# Designing a minibinder against a ribosomal protein: one run, step by step

The target is 50S ribosomal protein L7ae from Clostridia, possibly a single domain of it.

Target sequence: MGRPEKNNFSILGLCMRAGKLVTGAQAVEKSIKHGEGVLALIDAAASDGTKKAIHDACEYMQIEYAVLPEGALSRETGKANRMAAAVTDASFAKAIKKCLEQTKQSDTIEGCI

Starting minibinder: FFFHLKKELLAAIGDESRLDYVIRRIKDILRRASRRVRLRAYLMLAEVYIETDEGQDIINRVRN

The predicted pose of the binder on its target:
Amino acid sequence: MGRPEKNNFSILGLCMRAGKLVTGAQAVEKSIKHGEGVLALIDAAASDGTKKAIHDACEYMQIEYAVLPEGALSRETGKANRMAAAVTDASFAKAIKKCLEQTKQSDTIEGCI
Amino acid sequence: FFFHLKKELLAAIGDESRLDYVIRRIKDILRRASRRVRLRAYLMLAEVYIETDEGQDIINRVRN
Repeated sequence: MGRPEKNNFSILGLCMRAGKLVTGAQAVEKSIKHGEGVLALIDAAASDGTKKAIHDACEYMQIEYAVLPEGALSRETGKANRMAAAVTDASFAKAIKKCLEQTKQSDTIEGCI
Repeated sequence: FFFHLKKELLAAIGDESRLDYVIRRIKDILRRASRRVRLRAYLMLAEVYIETDEGQDIINRVRN
């Protein structure tokens, strides 16, 4: 049985290859607070502390964020235990938001709604 | 250069042989080009993703 259409997050891999994706909860929080990150992505399995830290930084800086299905971020980056990422390019952020709209119901994009 | 390549890619949508040709050219650029040129190619692909419904398939094919 082949892998199903979970590759709908392939834009994240492209973003990383372009050098526009910061990964790791601490690095993501810094990126947002320094005005570099323009979209935050949080793994659904991230700890409550990680979710809160990134949420609070995004709210303060008025940055959008989204929750990704468990494992999607690690799968698309090829890096184990990556619970958070920040997109640092506006074009990639727009592309990733389009990807999220196409793959889900509307209730997983916090800050966009 | 990337403006014309993007136009070629968009025009190739719906024509599999043209699309395959353009994708192969993009993959060659990504393999051989400098870091700065590769960034420009990735940004072009992000634009195609935004502007088309076929963009996800195109990115998947470029990754492979």

Every structure and every change in binding described below is the output of a computational model judging predicted interfaces; nothing has been measured.

## 1. Y49F

The first swap is at binder position 49, in helix 3. In the starting design, which is the first running best, Y49 rests against the target's I11, A95, K98 and C99, and its backbone hydrogen-bonds to K98. Y49F removes only the side chain's hydroxyl and keeps the aromatic ring.

The swap is strongly disfavored by the calculation, so the starting design remains the running best. The model gives no trustworthy placement for F49, so its new contacts can't be read. The lost hydroxyl is the only chemical difference, but the contacts of Y49 show no hydrogen bond from it, so they don't explain the size of the drop.

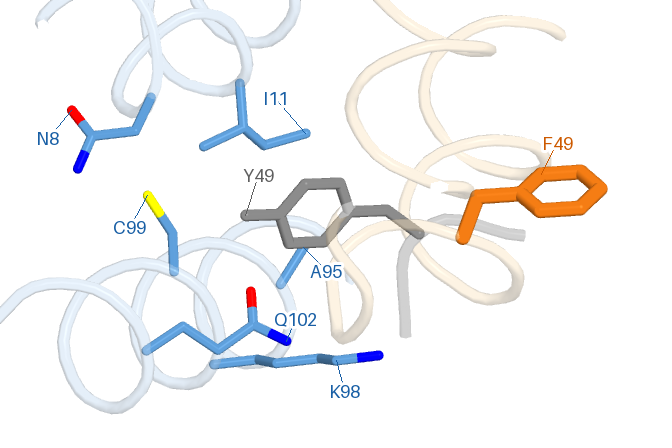
Y49F laid onto the earlier design's pose, with the old side chain in gray, the new one in orange and target residues N8, I11, A95, K98, C99 and Q102 in blue. Only one of the repeated predictions is pictured each time, with dashes for its possible hydrogen bonds; the discussion ignores those that don't recur across predictions.

## 2. I50Y

Next along helix 3 is I50, which sits against the target's K94 and A95 while its backbone hydrogen-bonds to K98. I50Y replaces a compact, greasy side chain with a larger aromatic one that carries a hydroxyl.

This variant scores below the running best, and the starting design is kept again. Y50 has no reliable modelled position. A plausible reading is that the space beside K94 and A95 suits a compact side chain better than a bulky ring.

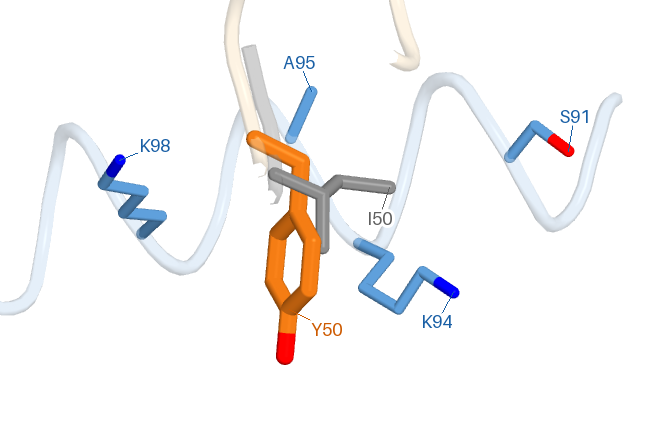
Close-up of I50Y, with target residues S91, K94, A95 and K98.

## 3. L43Y, Q56E and D57Y

Three swaps arrive together. In helix 3, L43 lies against the target's F92. In helix 4, Q56 touches N8 and its side chain hydrogen-bonds to that residue's backbone. Its neighbor D57 has no lasting contact with the target. The swaps put tyrosine at 43 and 57, and glutamate at 56.

Together they are predicted to be highly advantageous, and all three are carried forward in a new running best. Y43 now hydrogen-bonds to D89 and covers D89, S91 and F92. E56 lies against N8 and S10, and hydrogen-bonds to both the side chain and the backbone of S10. Y57 still makes no steady contact. Likely, the added polar partners at 43 and 56 help, but the trio was tested only as a set, so no single swap can claim the gain.

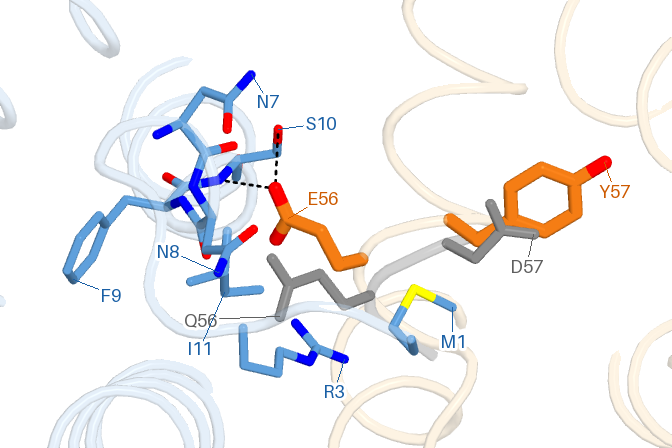
Close-up of Q56E and D57Y, with target residues M1, R3, N7, N8, F9, S10 and I11.

## 4. A46V, E51L and I59N

The next set spans helices 3 and 4. A46 sits against the target's F92, E51 only grazes K98, and I59 nestles among S10, I11 and L14. The swaps enlarge 46 to valine, turn the acid at 51 into leucine, and make 59 a polar asparagine.

Predicted affinity decreases, and the running best from step 3 stands. V46 gains contact with S91 beside F92, while L51 still only brushes K98. N59 keeps just faint contact with its three former neighbors, and the binder's N60 loses its hydrogen bond to S10. Asparagine is probably a poor match for the greasy I11 and L14, though the combined test can't isolate its effect.

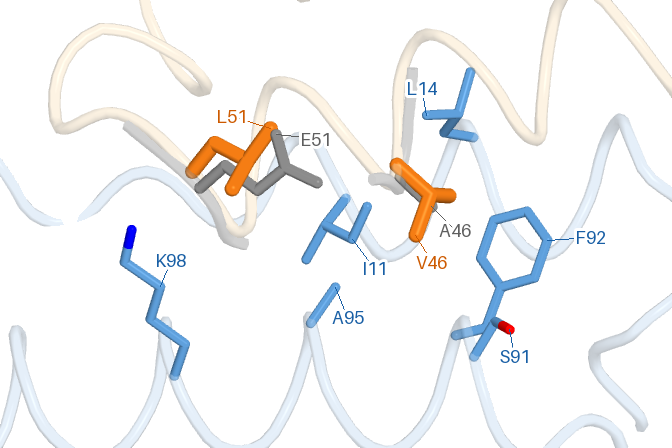
Close-up of A46V and E51L, with target residues I11, L14, S91, F92, A95 and K98.

## 5. Y57H

This step tests position 57 alone. Y57, in helix 4, came in with step 3 and has no steady contact with the target. Y57H exchanges its phenol ring for a smaller, more polar imidazole.

The swap is predicted to be harmful, so Y57 stays. H57 has no steady target contact either, which means the interface contacts offer no explanation. The preference for tyrosine over histidine is a result without a visible cause.

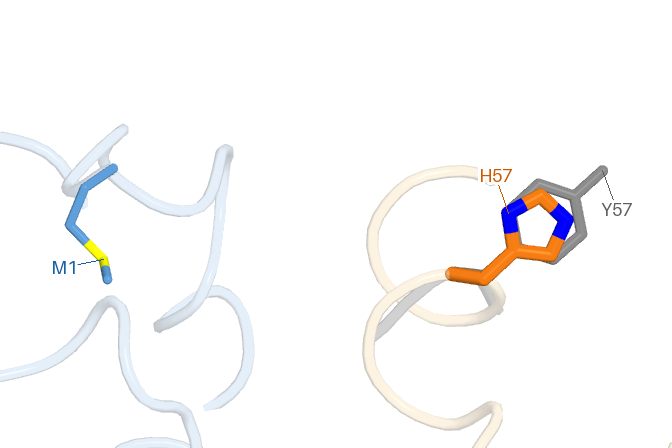
Close-up of Y57H, with target residue M1.

## 6. Y43K, A46L and E56H

Two of these positions were changed in step 3. Y43 hydrogen-bonds to the target's D89 and covers D89, S91 and F92; E56 touches N8 and S10 and hydrogen-bonds to S10. A46 sits against F92. The swaps bring in lysine at 43, leucine at 46 and histidine at 56.

The combination scores far below the running best, which is unchanged. None of the three new side chains has a dependable modelled position. One likely factor is the loss of the aromatic ring beside F92, since lysine could still attract the acidic D89 but offers no ring. The shares of the other two swaps remain unknown.

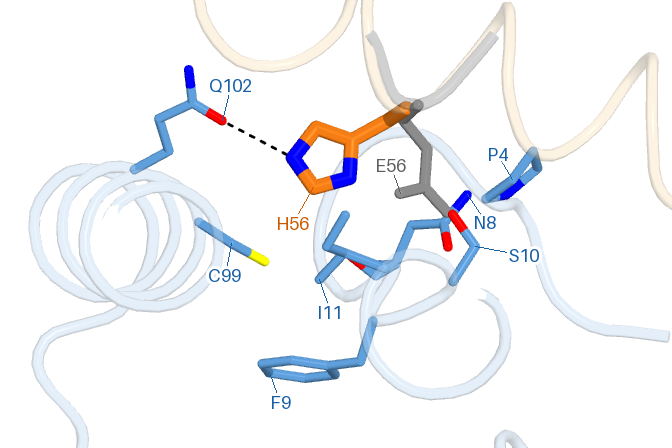
Close-up of E56H, with target residues P4, N8, F9, S10, I11, C99 and Q102.

## 7. R63L

Near the end of helix 4, R63 hydrogen-bonds to the target's S10 and forms a salt bridge with E76. In the starting design it also lies close to R17, which carries the same charge. R63L gives up the charge and all of the side chain's hydrogen-bonding ability for a greasy one.

Predicted affinity increases greatly, and L63 is carried forward into a new running best. It rests against G13, L14 and R17, and its backbone hydrogen-bonds to R17. The binder's I59 loses its contact with I11 but keeps S10 and L14. Because this swap was made alone, the predicted gain belongs to it. Leucine probably suits L14 better than arginine does, and it no longer sets two positive charges near each other.

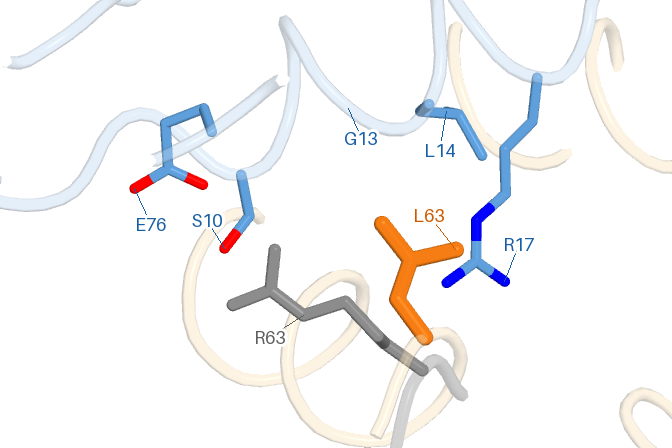
Close-up of R63L, with target residues S10, G13, L14, R17 and E76.

## 8. R35G, Y43N and E56Q

R35, in helix 3, has no steady target contact. Y43 engages D89, S91 and F92, and E56 holds N8 and S10. The swaps place glycine at 35, asparagine at 43 and glutamine at 56, the last being the starting design's residue.

The set is predicted to be severely damaging, and the running best does not move. G35 contacts nothing, N43 has only slight contact with D89, S91 and F92, and Q56 keeps N8 but loses S10. Elsewhere in the binder, L39 shifts from A18 to K20, and L63 leaves G13. Asparagine is likely too small and lacks the aromatic ring to replace tyrosine beside F92, although three changes are mixed here.

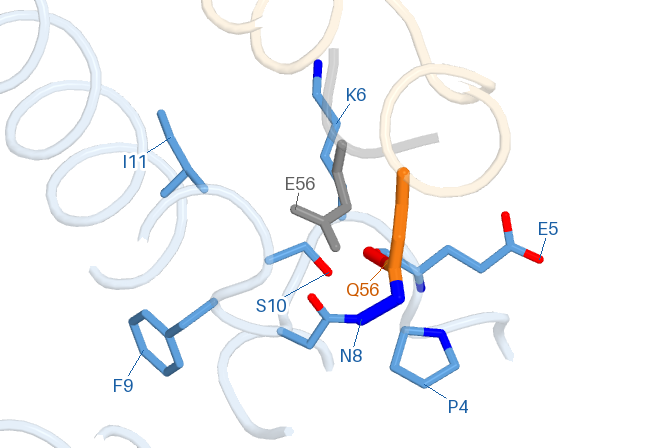
Close-up of E56Q, with target residues P4, E5, K6, N8, F9, S10 and I11.

## 9. Y42R, Y49A and I50V

All three positions are in helix 3 and touch the target. Y42 lies against L14, R17 and A18. Y49 meets I11, A95, K98 and C99, and I50 meets K94 and A95; both also hydrogen-bond to K98 through their backbones. The swaps introduce arginine at 42, alanine at 49 and valine at 50.

The calculation strongly disfavors the combination, and the running best is retained. The model can't place any of the three new residues with confidence. A reasonable inference is that arginine at 42 brings unwelcome positive charge near R17, but the test doesn't separate this from the other two swaps.

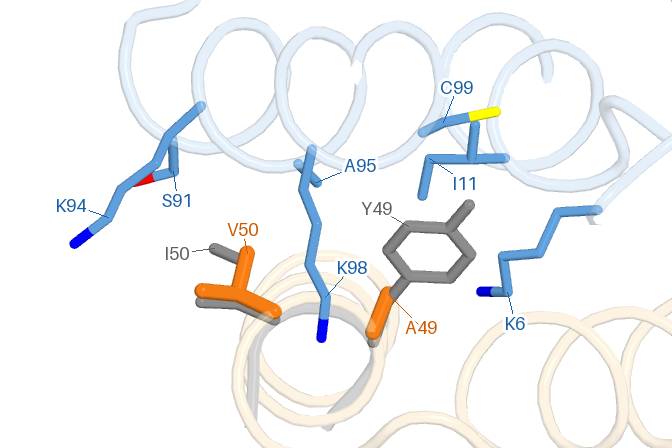
Y49A and I50V laid onto the earlier design's pose, with target residues K6, I11, S91, K94, A95, K98 and C99.

## 10. R35Y, Y43L and I59V

R35 still has no steady target contact, Y43 holds D89, S91 and F92, and I59 sits against S10 and L14. The swaps put tyrosine at 35, return 43 to the starting leucine, and trim 59 to valine.

This variant scores far below the running best, which carries on as before. Y35 does gain a hydrogen bond to the backbone of A18, but L43 touches only F92, and V59 only L14. The binder's Y49 loses A95 and its backbone bond to K98, picking up a side-chain bond to the backbone of N8. L39 trades A18 for K20, and A46 gains I11. Leucine's inability to hydrogen-bond with D89 probably contributes, but the cause can't be pinned to one swap.

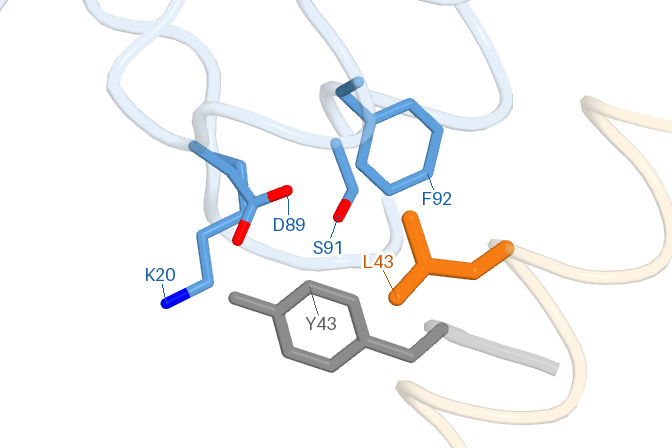
Close-up of Y43L, with target residues K20, D89, S91 and F92.

## 11. D53F

D53 is in the loop between helices 3 and 4, with only marginal contact with the target's K98 and Q102. D53F replaces a small acid with a large, uncharged aromatic.

The swap scores below the running best, so D53 stays. F53 grazes P4 instead. Two backbone hydrogen bonds to K98, from the binder's Y49 and T52, disappear, while I50 gains contact with K98. The bulky ring may disturb the loop enough to cost those bonds.

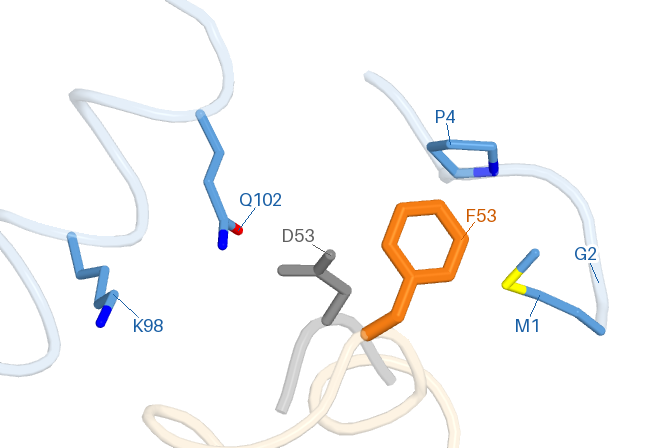
Close-up of D53F, with target residues M1, G2, P4, K98 and Q102.

## 12. T52E

One residue earlier in the loop, T52 hydrogen-bonds to the target's K98 through its backbone. T52E installs a longer, negatively charged side chain.

This change is predicted to be very harmful, and T52 is kept. E52 has no steady target contact, and the backbone bond is gone. Opposite charges would be expected to attract E52 to K98, so charge alone doesn't account for the result; the larger side chain may shift the loop.

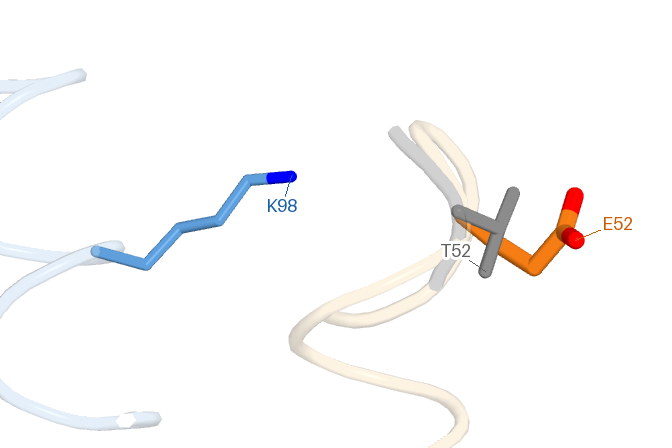
Close-up of T52E, with target residue K98.

## 13. I59M

I59, in helix 4, sits against the target's S10 and L14. I59M keeps a greasy character but swaps a branched side chain for a longer, more flexible one.

Predicted affinity falls sharply, leaving the running best in place. Yet M59 still touches S10 and L14, and the binder's E56 even gains a hydrogen bond to the backbone of F9. The contacts don't explain the loss.

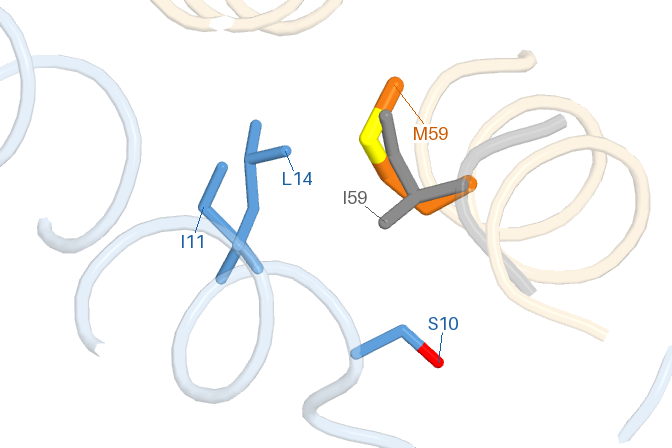
Close-up of I59M, with target residues S10, I11 and L14.

## 14. L63N

L63, brought in at step 7, lies against the target's G13, L14 and R17 and has a backbone hydrogen bond to R17. L63N substitutes a polar side chain.

The swap is strongly disfavored by the calculation, and L63 remains. N63 hydrogen-bonds to R17 but loses the contacts with G13 and L14. A polar side chain is probably a poor partner for L14, and one hydrogen bond doesn't appear to make up for it.

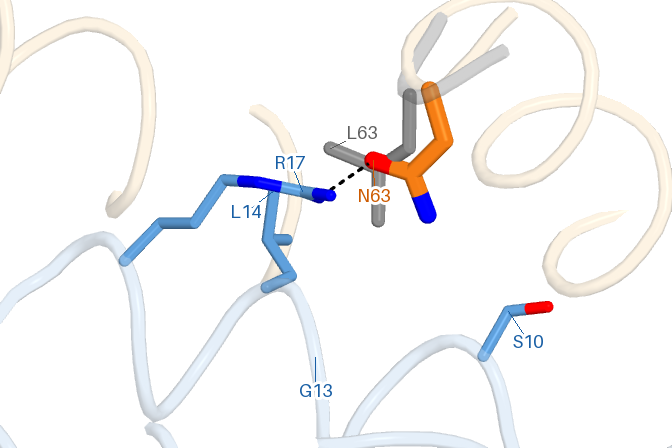
Close-up of L63N, with target residues S10, G13, L14 and R17.

## 15. I59V

Valine returns at position 59, this time alone. I59 touches the target's S10 and L14, and I59V shortens it by one carbon while keeping it branched and greasy.

The result is far below the running best, so I59 is kept. V59 reaches the same two residues, S10 and L14. As with methionine, the listed contacts give no reason for so large a predicted loss.

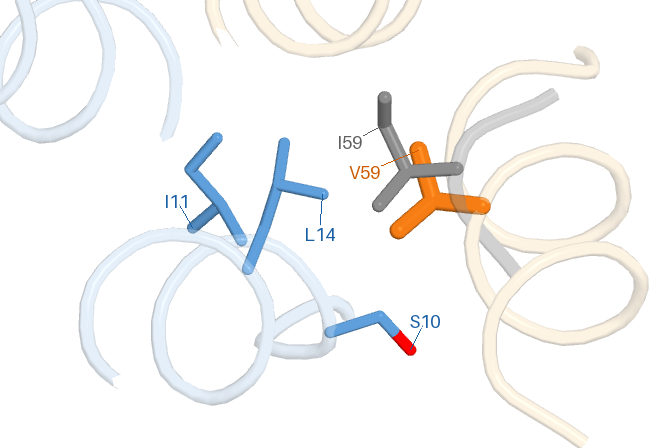
Close-up of I59V, with target residues S10, I11 and L14.

## 16. R35K, I59A and L63I

R35 has no steady target contact, I59 sits against S10 and L14, and L63 covers G13, L14 and R17 with a backbone bond to R17. The swaps are lysine at 35, alanine at 59 and isoleucine at 63.

Together they are predicted to be tolerated, scoring about level with the running best, which is not replaced. K35 contacts nothing, and A59 still reaches S10 and L14. I63 adds S10 to its neighbors but loses the backbone bond, while E56 gains contact with F9 and a hydrogen bond to its backbone. Isoleucine is about as greasy as leucine, which may be why 63 accepts it, though the swaps could also offset one another.

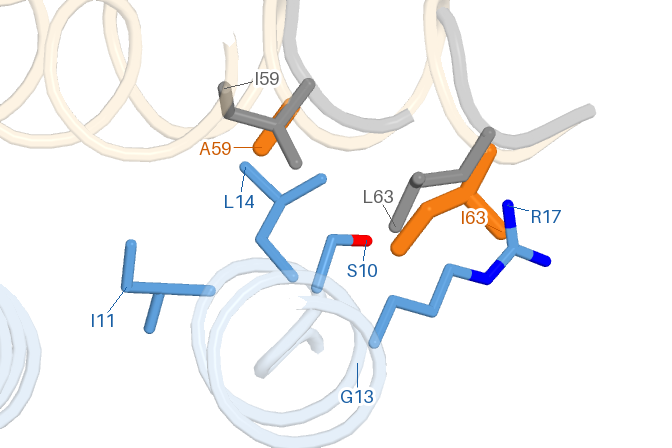
Close-up of L63I and I59A, with target residues S10, I11, G13, L14 and R17.

## The final design

The overall best is the design from step 7, which carries L43Y, Q56E, D57Y and R63L. It is predicted to bind far better than the starting design, with a confidently modelled interface.

Final minibinder: FFFHLKKELLAAIGDESRLDYVIRRIKDILRRASRRVRLRAYYMLAEVYIETDEGEYIINRVLN

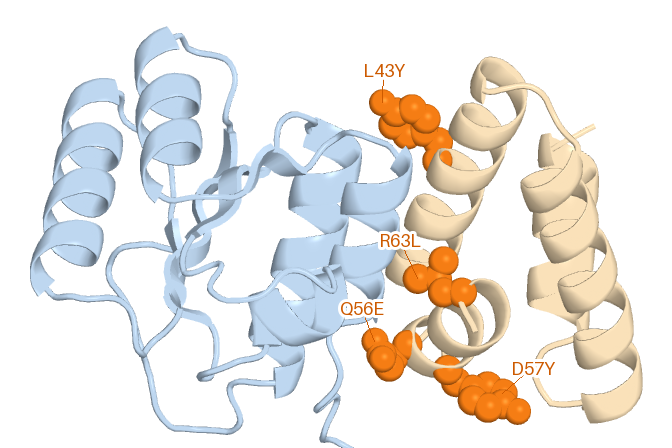
The whole final complex, with the target in pale blue, the binder in pale orange, and the side chains that differ from the start as orange spheres.

## What this target wants from a binder

The predictions favor a binder that lays helix 3 and helix 4 across the target, with the loop between them held close to K98.

The clearest lesson is at position 63. Beside L14 and R17, a greasy side chain is favored: leucine alone beats arginine by a wide margin, and asparagine alone is much worse than leucine. Isoleucine looks acceptable, but only in a combined test.

At 43, tyrosine suits a site that offers both the acidic D89 and the aromatic F92. Lysine, asparagine and leucine all appear in losing sets, so the support is consistent but never isolated. The same caution applies to glutamate at 56, which bonds to S10 and is absent from two of those sets.

Position 49 favors tyrosine, and even phenylalanine is heavily penalized. Position 50 favors isoleucine over tyrosine. In the loop, threonine at 52 and aspartate at 53 are best left alone, since each single swap there loses backbone bonding to K98.

Position 59 calls for humility. Isoleucine far outscores methionine and valine singly, yet alanine is tolerated alongside changes at 35 and 63. Tyrosine at 57 is preferred to histidine without any contact to show why.

What to avoid, on these predictions, is polar side chains facing L14, bulk at position 50 or in the loop, and, more tentatively, extra positive charge near R17.